Engineer: The target is an AtuA-like ferredoxin-fold domain-containing protein, and the site is a face of strands with a short helical turn beside it.

Target sequence: MSLPRPTPPRALRDLAHARSGDKGNRANVGVLAFDAEGYELLRAHLTPEALASFLKPLGIGEVRRYDLPHLHGFNFVIESGLSGGAGGSLRLDTQGKALAETVLNLPWPPPESARFKS

Starting minibinder: MIKLKVKITFRDEDGNPKEVEFEVSSESPEDLLRGARKIFLEIIDKVGEENINDLDKFFKAIIEAAESESVEEPEFEDGTFYLEIER

The predicted pose of the binder on its target:
């Protein structure tokens, strides 16, 4: 206990870098943990469900996660869609950088993962 | 010093083939990982979803090549991803 404790992460940006781009109704968000320990935390808690819930106010429909363990990272494919079947669409912000910044604001730990107990 | 020649081919929105090339030089596996992570961030908005499943295999090949002392390093060659190692 002679060393100061690290500040606990409060948002995804405290554990990772992110960058995004969009292709029509889809966006890619690459998330790279700062280190292997952060990667394991992200792998366990940054689920597609947690991210989809966080982004839901933006009209996001589906989120899929592709794991890149050799980079300590992930690619999330995020689809725009109006849940509820109205047929209209709420487009993602057309600036890909804005989506990554929103994702980096995800509270840590994510609200969905808090229900699962470590 | 290890030099990696990385070539990535992809299709843009119109289906036209595109190609980007990177060269990463490093004296350590840590620097190569940093280079590989930078390459990933450079291509995330260019690579179609169909290629994402193979990205980890490609980056695994980069990391393994940097960590190996063997004379014959595996060269990763895929229709989309190409890796050549120079020592």
């Amino acid at each position: 206990m002679s060393l100061p404790r690290p500040t606990p992460p409060r948002a995804l940006r405290d554990l990772a870098h992110a960058r995004s781009g969009d292709k029509g109704n889809r966006a890619n968000v690459g998330v790279l943990a700062f280190d292997a320990e952060g990667y394991e935390l992200l792998r366990a808690h940054l689920t597609p469900e947690a991210l989809a819930s966080f982004l839901k106010p933006l009209g996001i429909g589906e989120v899929r996660r592709y794991d890149l363990p050799h980079l300590h990272g992930f690619n999330f494919v995020i689809e725009s869609g109006l849940s509820g079947g109205a047929g209209g669409s709420l487009r993602l912000d057309t600036q890909g950088k804005a989506l990554a910044e929103t994702v980096l604001n995800l509270p840590w730990p994510p609200p969905e993962s808090a229900r699962f107990k470590s | 010093m290890i030099k990696l020649k990385v070539k990535i081919t992809f299709r843009d929105e119109d289906g036209n083939p595109k190609e980007v090339e990177f060269e990463v030089s490093s004296e350590s596996p840590e620097d190569l990982l940093r280079g590989a992570r930078k390459i990933f961030l450079e291509i995330i908005d260019k690579v179609g979803e169909e290629n994402i499943n193979d990205l980890d295999k490609f980056f695994k090949a980069i990391i393994e090549a940097a960590e190996s002392e063997s004379v014959e390093e595996p060269e990763f060659e895929d229709g989309t991803f190409y890796l050549e190692i120079e020592r």

How do they meet?

Analyst: Two binder helices lie across the target's hydrophobic Leu32, Leu68 and Leu71 and reach its positively charged Arg19, Arg26 and Arg64. Every structure and effect on binding here comes from computation rather than experiment. Each mutant is built on the best design so far, the template.

Engineer: Take Phe40→Asn + Asp56→Ala. The phenylalanine rests on the target's Gly30 and those three leucines, while the aspartate hydrogen-bonds to its His70.

Analyst: The pair is predicted to be harmless, with no real gain, so the template stays. Asn40 keeps contact with target Leu71 and hydrogen-bonds to Asn75, while Ala56 hardly reaches the target. The new bond may offset the losses.

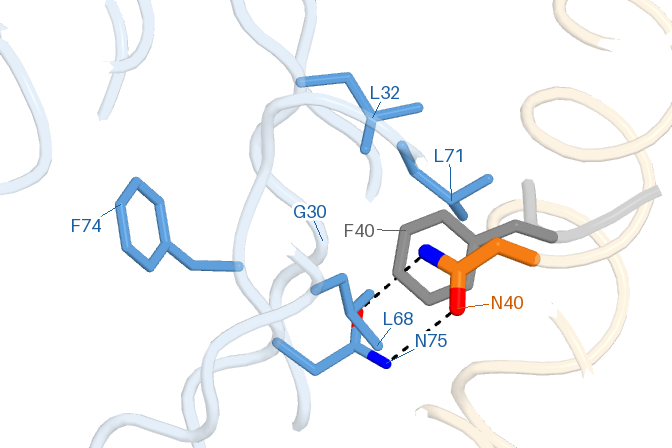
Phe40→Asn, old side chain gray and new orange, with target residues including Leu71 and Asn75 in blue. Here and below, any dashes link polar atoms that lie close in one sampled model; some don't hold up in repeat predictions, and the text doesn't count them.

Engineer: And Leu33→Met + Glu49→Lys? The leucine touches target Leu71; the glutamate forms salt bridges with target Arg26 and Arg64 and a hydrogen bond with Tyr66.

Analyst: That is predicted to be very harmful. Met33 only grazes the target, and Lys49 puts a positive charge beside its Arg26. Repulsion is a likely cause, though the edits aren't separated.

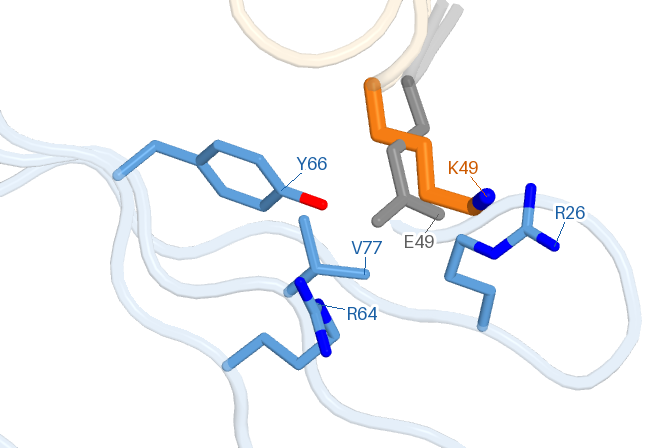
Glu49→Lys with target Arg26, Arg64, Tyr66 and Val77.

Engineer: What about Lys38→Arg + Phe59→Met? The lysine has no steady contact, and the phenylalanine leans on target Leu71.

Analyst: Together they are predicted to be helpful, and both enter the template. The binder shifts, with Arg38 reaching target His17 and Met59 covering target His70 and Leu71. Binder Arg37 moves its hydrogen bonding from the backbone of target Ala33 and Leu71 to that of His70. The helices may settle better this way, but neither edit can take sole credit.

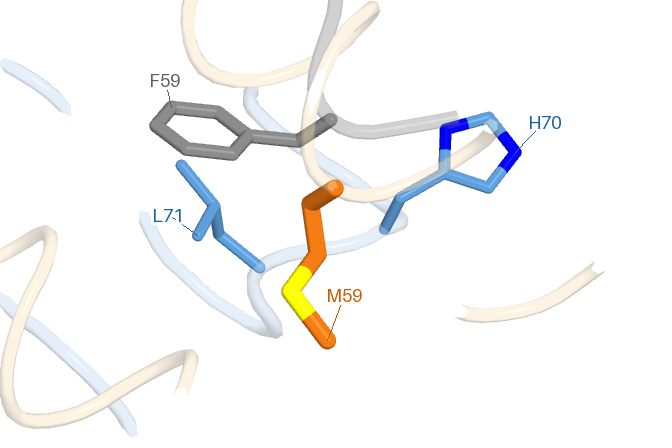
Phe59→Met beside target His70 and Leu71.

Engineer: Then Arg38→Lys + Glu49→Phe, replacing the partners of target His17 and of Arg26, Arg64 and Tyr66?

Analyst: This mutant is predicted to be strongly harmful. The pose shifts, Lys38 finds no steady partner, and Phe49 makes only a backbone hydrogen bond to target Asn28. Losing the salt bridges is a plausible cause, though both edits could contribute.

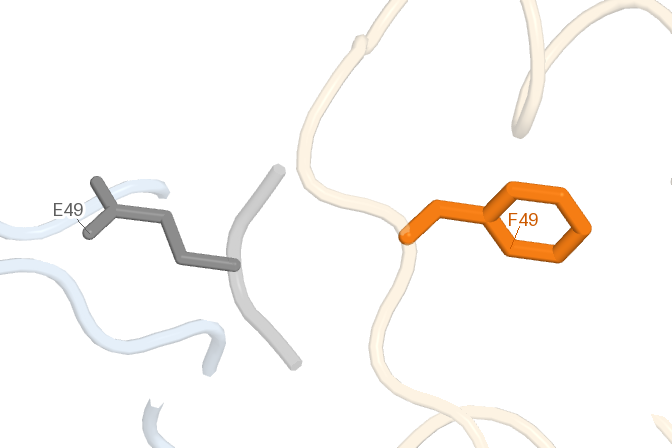
Glu49→Phe, with the old binder laid onto the new pose.

Engineer: Binder Leu55 only brushes target Leu71. What does Leu55→Arg do?

Analyst: It is predicted to be very harmful, and no reliable bound arrangement emerges. The leucine may support the binder's own core, where a charge would fit poorly.

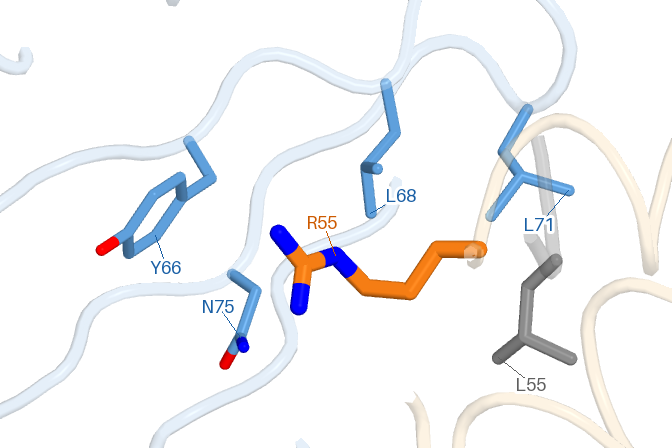
Leu55→Arg near target Tyr66, Leu68, Leu71 and Asn75.

Engineer: How does Glu49→Tyr fare, where the glutamate bridges target Arg26 and Arg64?

Analyst: Tyrosine is predicted to be harmful. In a shifted pose it lies against target Arg26 and hydrogen-bonds to it, but loses Arg64. A neutral hydrogen bond seems only a partial substitute for the charge.

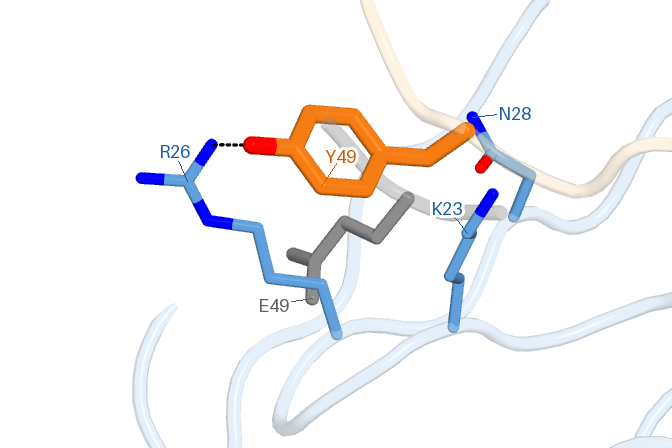
Glu49→Tyr with target Lys23, Arg26 and Asn28, the old binder overlaid on the new pose.

Engineer: Consider Arg37→Met. That arginine bonds to the backbone of target His70 and touches Leu71 and His72.

Analyst: The swap is predicted to be severely harmful. Met37 touches only target Leu32, and binder residues 38, 41 and 42 lose contacts too. Methionine's side chain cannot donate a hydrogen bond, so the helix probably loses an anchor.

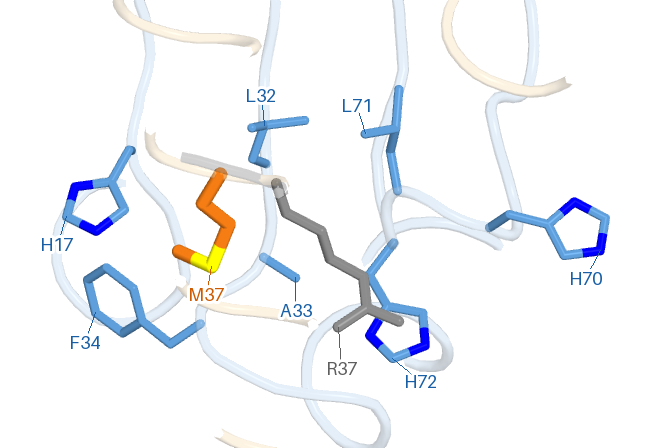
Arg37→Met among target Leu32, His70, Leu71 and His72.

Engineer: What of Glu49→Gly, at the position paired with target Arg26 and Arg64?

Analyst: Glycine is predicted to be very harmful. The binder shifts, and the position makes just a backbone hydrogen bond to target Asn28. The missing charge is the likely cause, and glycine may also loosen the helix.

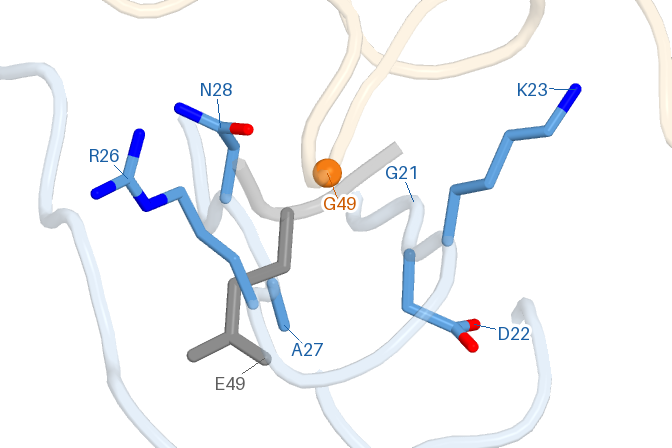
Glu49→Gly near target Lys23, Arg26 and Asn28, the old binder overlaid on the new pose.

Engineer: And Lys60→Thr, where the lysine lies along target His70?

Analyst: That edit is predicted to be strongly harmful. Threonine scarcely reaches the histidine, and the pose shifts. A short, branched side chain plausibly both uncovers the ring and suits the helix less.

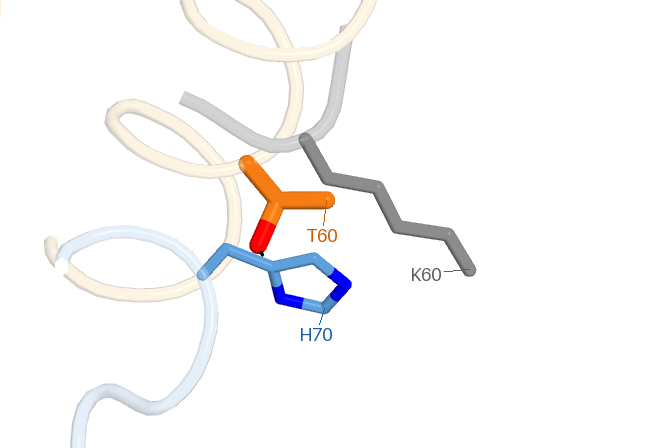
Lys60→Thr beside target His70.

Engineer: Take Arg38→Leu + Asp56→Arg. The arginine touches target His17; the aspartate hydrogen-bonds to target His70 and the backbone of His70 and Leu71.

Analyst: The combination is predicted to be very harmful. In a shifted pose, Leu38 has no steady contact, and Arg56 turns to target Tyr66, Leu68 and the Asp67 backbone. A long, positive side chain may fit the helical turn poorly, though this pair can't establish that.

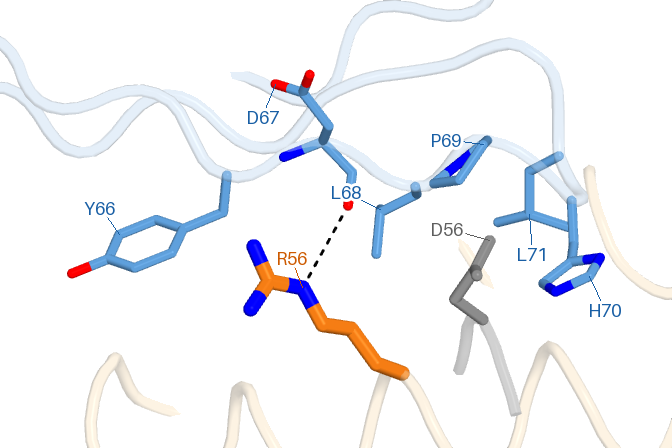
Asp56→Arg along target Tyr66 through Leu71.

Engineer: In this template, binder Asp45 forms a salt bridge with target Arg19. What about Asp45→Val?

Analyst: Valine is predicted to be helpful and joins the template. It nestles against target Arg19 and Ser20. An exposed salt bridge often gains little over contact with water, so nonpolar packing may be worth more here.

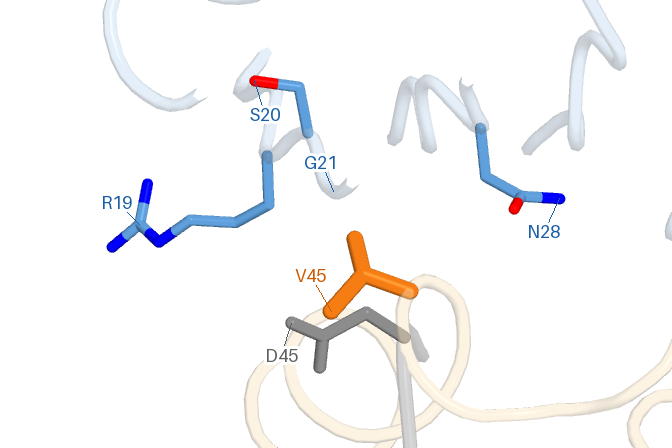
Asp45→Val with target Arg19, Ser20, Gly21 and Asn28.

Engineer: And Ile63→Leu, where the isoleucine touches target His70?

Analyst: It is predicted to be harmful. Leucine still touches the histidine, but binder Arg37 loses its hold on target His70 and His72. The local contact doesn't explain the result; the cost may be indirect.

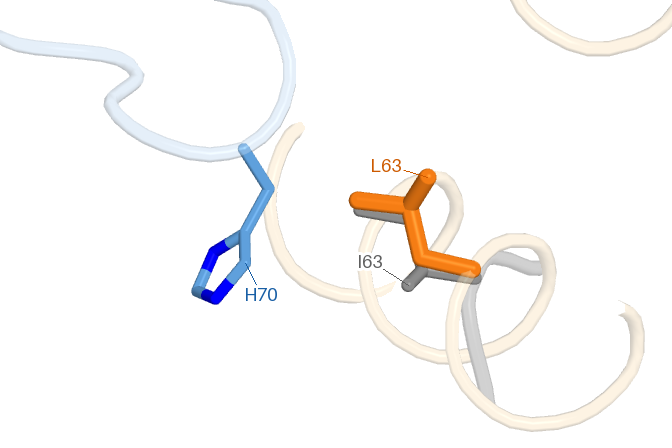
Ile63→Leu beside target His70.

Engineer: How about Val45→Glu + Gly79→Met? The valine sits against target Arg19 and Ser20, and the loop glycine has no steady contact.

Analyst: This pair is predicted to be harmful. Glu45 trades that packing for a hydrogen bond to the backbone of target Gly21, Met79 finds no partner, and binder Glu13 loses its salt bridge to target Arg26. That fits a nonpolar preference at 45, though the loop edit could contribute.

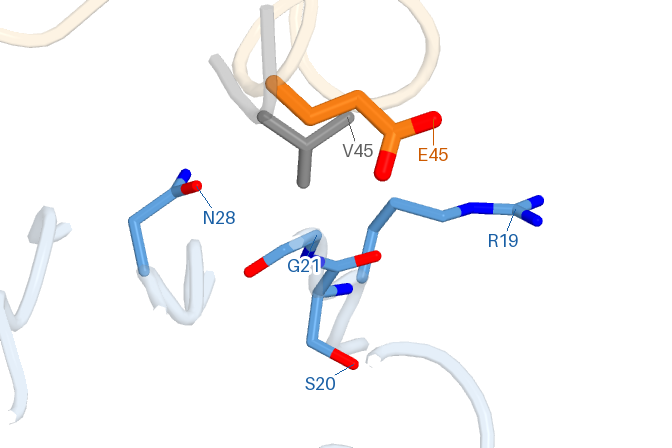
Val45→Glu with target Arg19, Ser20 and Gly21.

Engineer: What does Glu13→Gln do? Besides pairing with target Arg26, that loop glutamate touches Lys23.

Analyst: Glutamine is predicted to be harmless but no better, leaving the template unchanged. It still touches target Lys23 and hydrogen-bonds to Asn28, so this salt bridge appears replaceable.

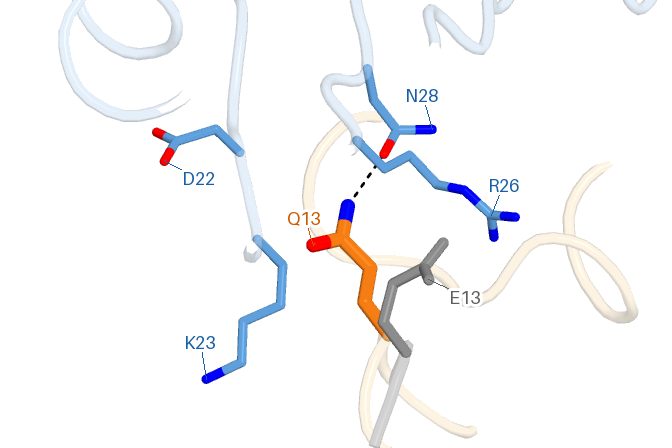
Glu13→Gln with target Lys23, Arg26 and Asn28.

Engineer: Consider Ile44→Tyr + Met59→Tyr. The isoleucine rests on target Leu68 and Asn75, the methionine on target His70 and Leu71.

Analyst: The two tyrosines together are predicted to be harmful. Tyr44 spreads across target Gly30, Phe74 and the three leucines, and Tyr59 keeps the methionine's partners, but binder Arg37 leaves the target's His70 backbone for that of Ala33 and Leu71. The added bulk may disturb the fit despite touching more of the target.

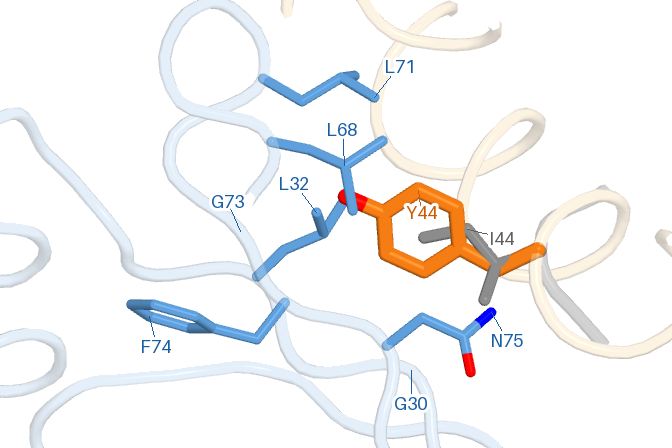
Ile44→Tyr among target Leu32, Leu68, Leu71, Phe74 and Asn75.

Engineer: And Glu49→Gln, where the glutamate engages target Arg26, Arg64, Tyr66 and Val77?

Analyst: There glutamine is predicted to be harmful. Only the contact with target Val77 survives. Since the two side chains are nearly the same size, this points to charge as what matters.

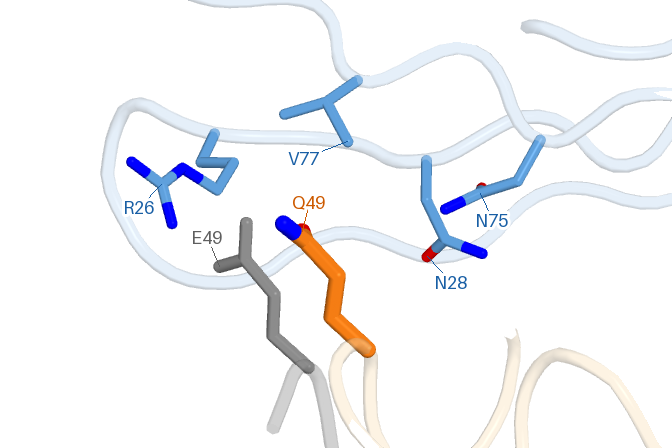
Glu49→Gln with target Arg26, Asn28, Asn75 and Val77, the old binder overlaid on the new pose.

Engineer: What about Glu13→Asp + Asn53→Phe? The glutamate meets target Lys23 and Arg26, while the asparagine skims target Tyr66 and Leu68.

Analyst: This mutant is predicted to be neutral, and neither edit is kept. Asp13 moves the salt bridge to target Lys23, and Phe53 lies against target Tyr66. Both positions may be tolerant, or their effects may cancel.

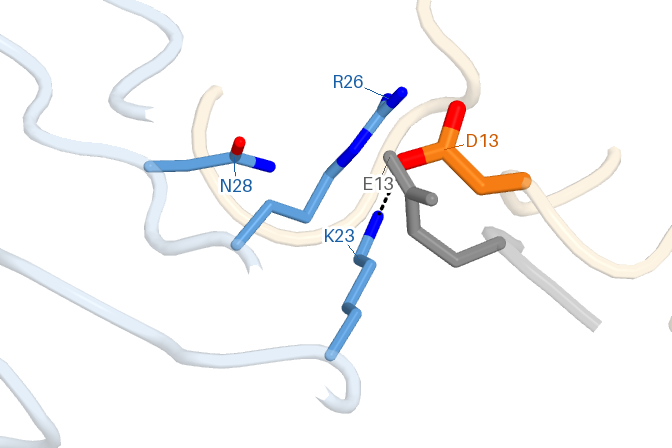
Glu13→Asp with target Lys23, Arg26 and Asn28.

Engineer: Take Leu41→Ala + Leu55→Lys. Leu41 sits among target His17, Ala18, Arg19, Gly30 and Leu32, and Leu55 grazes target Leu71.

Analyst: These edits are predicted to be severely harmful, with no dependable placement of the binder. Alanine probably leaves a gap, and lysine repeats the positive charge at 55. Arginine alone there also unsettles the complex, so the alanine's share is unknown.

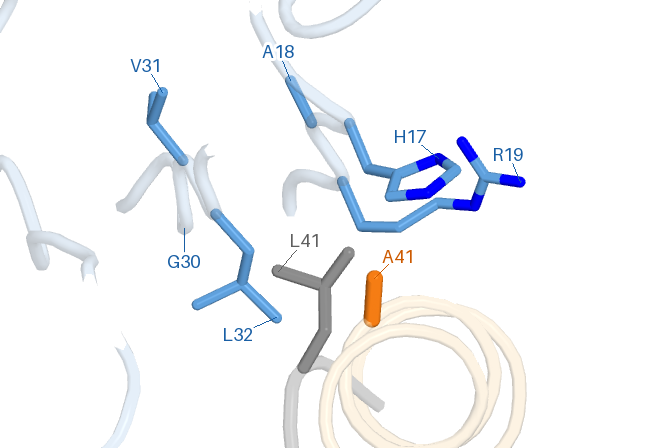
Leu41→Ala among target His17, Ala18, Arg19, Gly30 and Leu32.

Engineer: And Arg38→Leu by itself? In this template the arginine only brushes target His17 and Leu32.

Analyst: Alone it is predicted to be harmless, and the template stays. Leu38 rests on target His17. That suggests Asp56→Arg drives the loss when the two are paired, although the templates differ at 45.

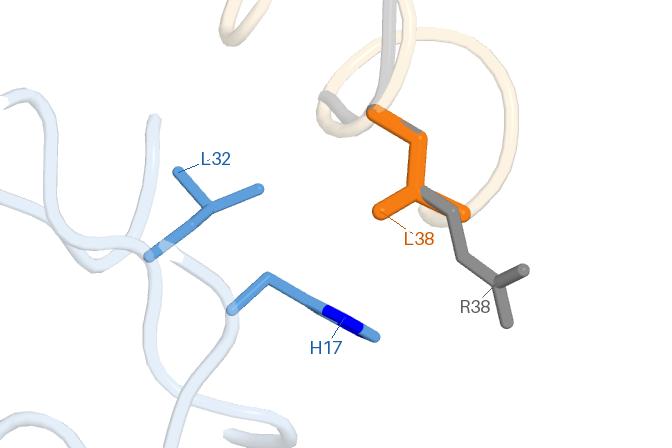
Arg38→Leu beside target His17 and Leu32.

Engineer: Which design comes out best?

Analyst: The one carrying Lys38→Arg + Asp45→Val + Phe59→Met, whose predicted binding is far better than the starting design's.

Final sequence: MIKLKVKITFRDEDGNPKEVEFEVSSESPEDLLRGARRIFLEIIVKVGEENINDLDKFMKAIIEAAESESVEEPEFEDGTFYLEIER

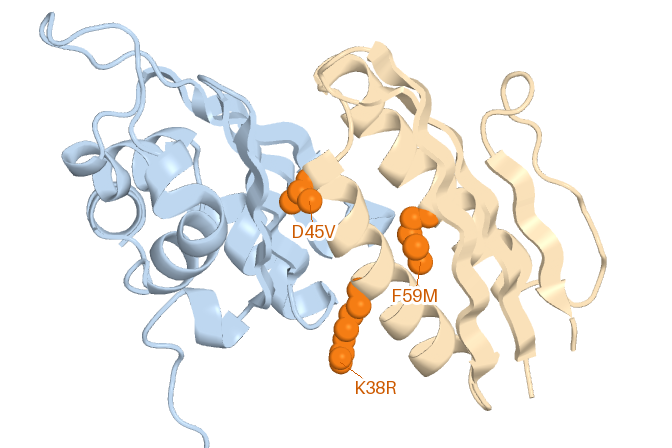
The whole final complex, target pale blue and binder pale orange, with the side chains that differ from the start as orange spheres.

Engineer: So what does this target want from a binder?

Analyst: The predictions most consistently favor a negative charge at binder position 49, where glutamate bridges target Arg26 and Arg64. They also favor Arg37 hydrogen-bonding to the target backbone, a long side chain such as Lys60 along target His70, and isoleucine over leucine at 63. At 45, nonpolar valine is preferred to an acid, even beside target Arg19.

Binder Phe40, Leu41, Ile44, Ile52 and Met59 supply the modelled packing around the target's leucines, though no mutant isolates their individual worth. Binder Asp56 hydrogen-bonds to the helical turn, yet alanine there is tolerated alongside Asn40. Positions 13 and 38 allow some variety.

The predictions argue against a neutral or positive residue at 49 and a positive charge in place of Leu55. With less certainty, because the edits come in pairs, they also disfavor arginine at 56, alanine at 41, and bulky tyrosines at both 44 and 59.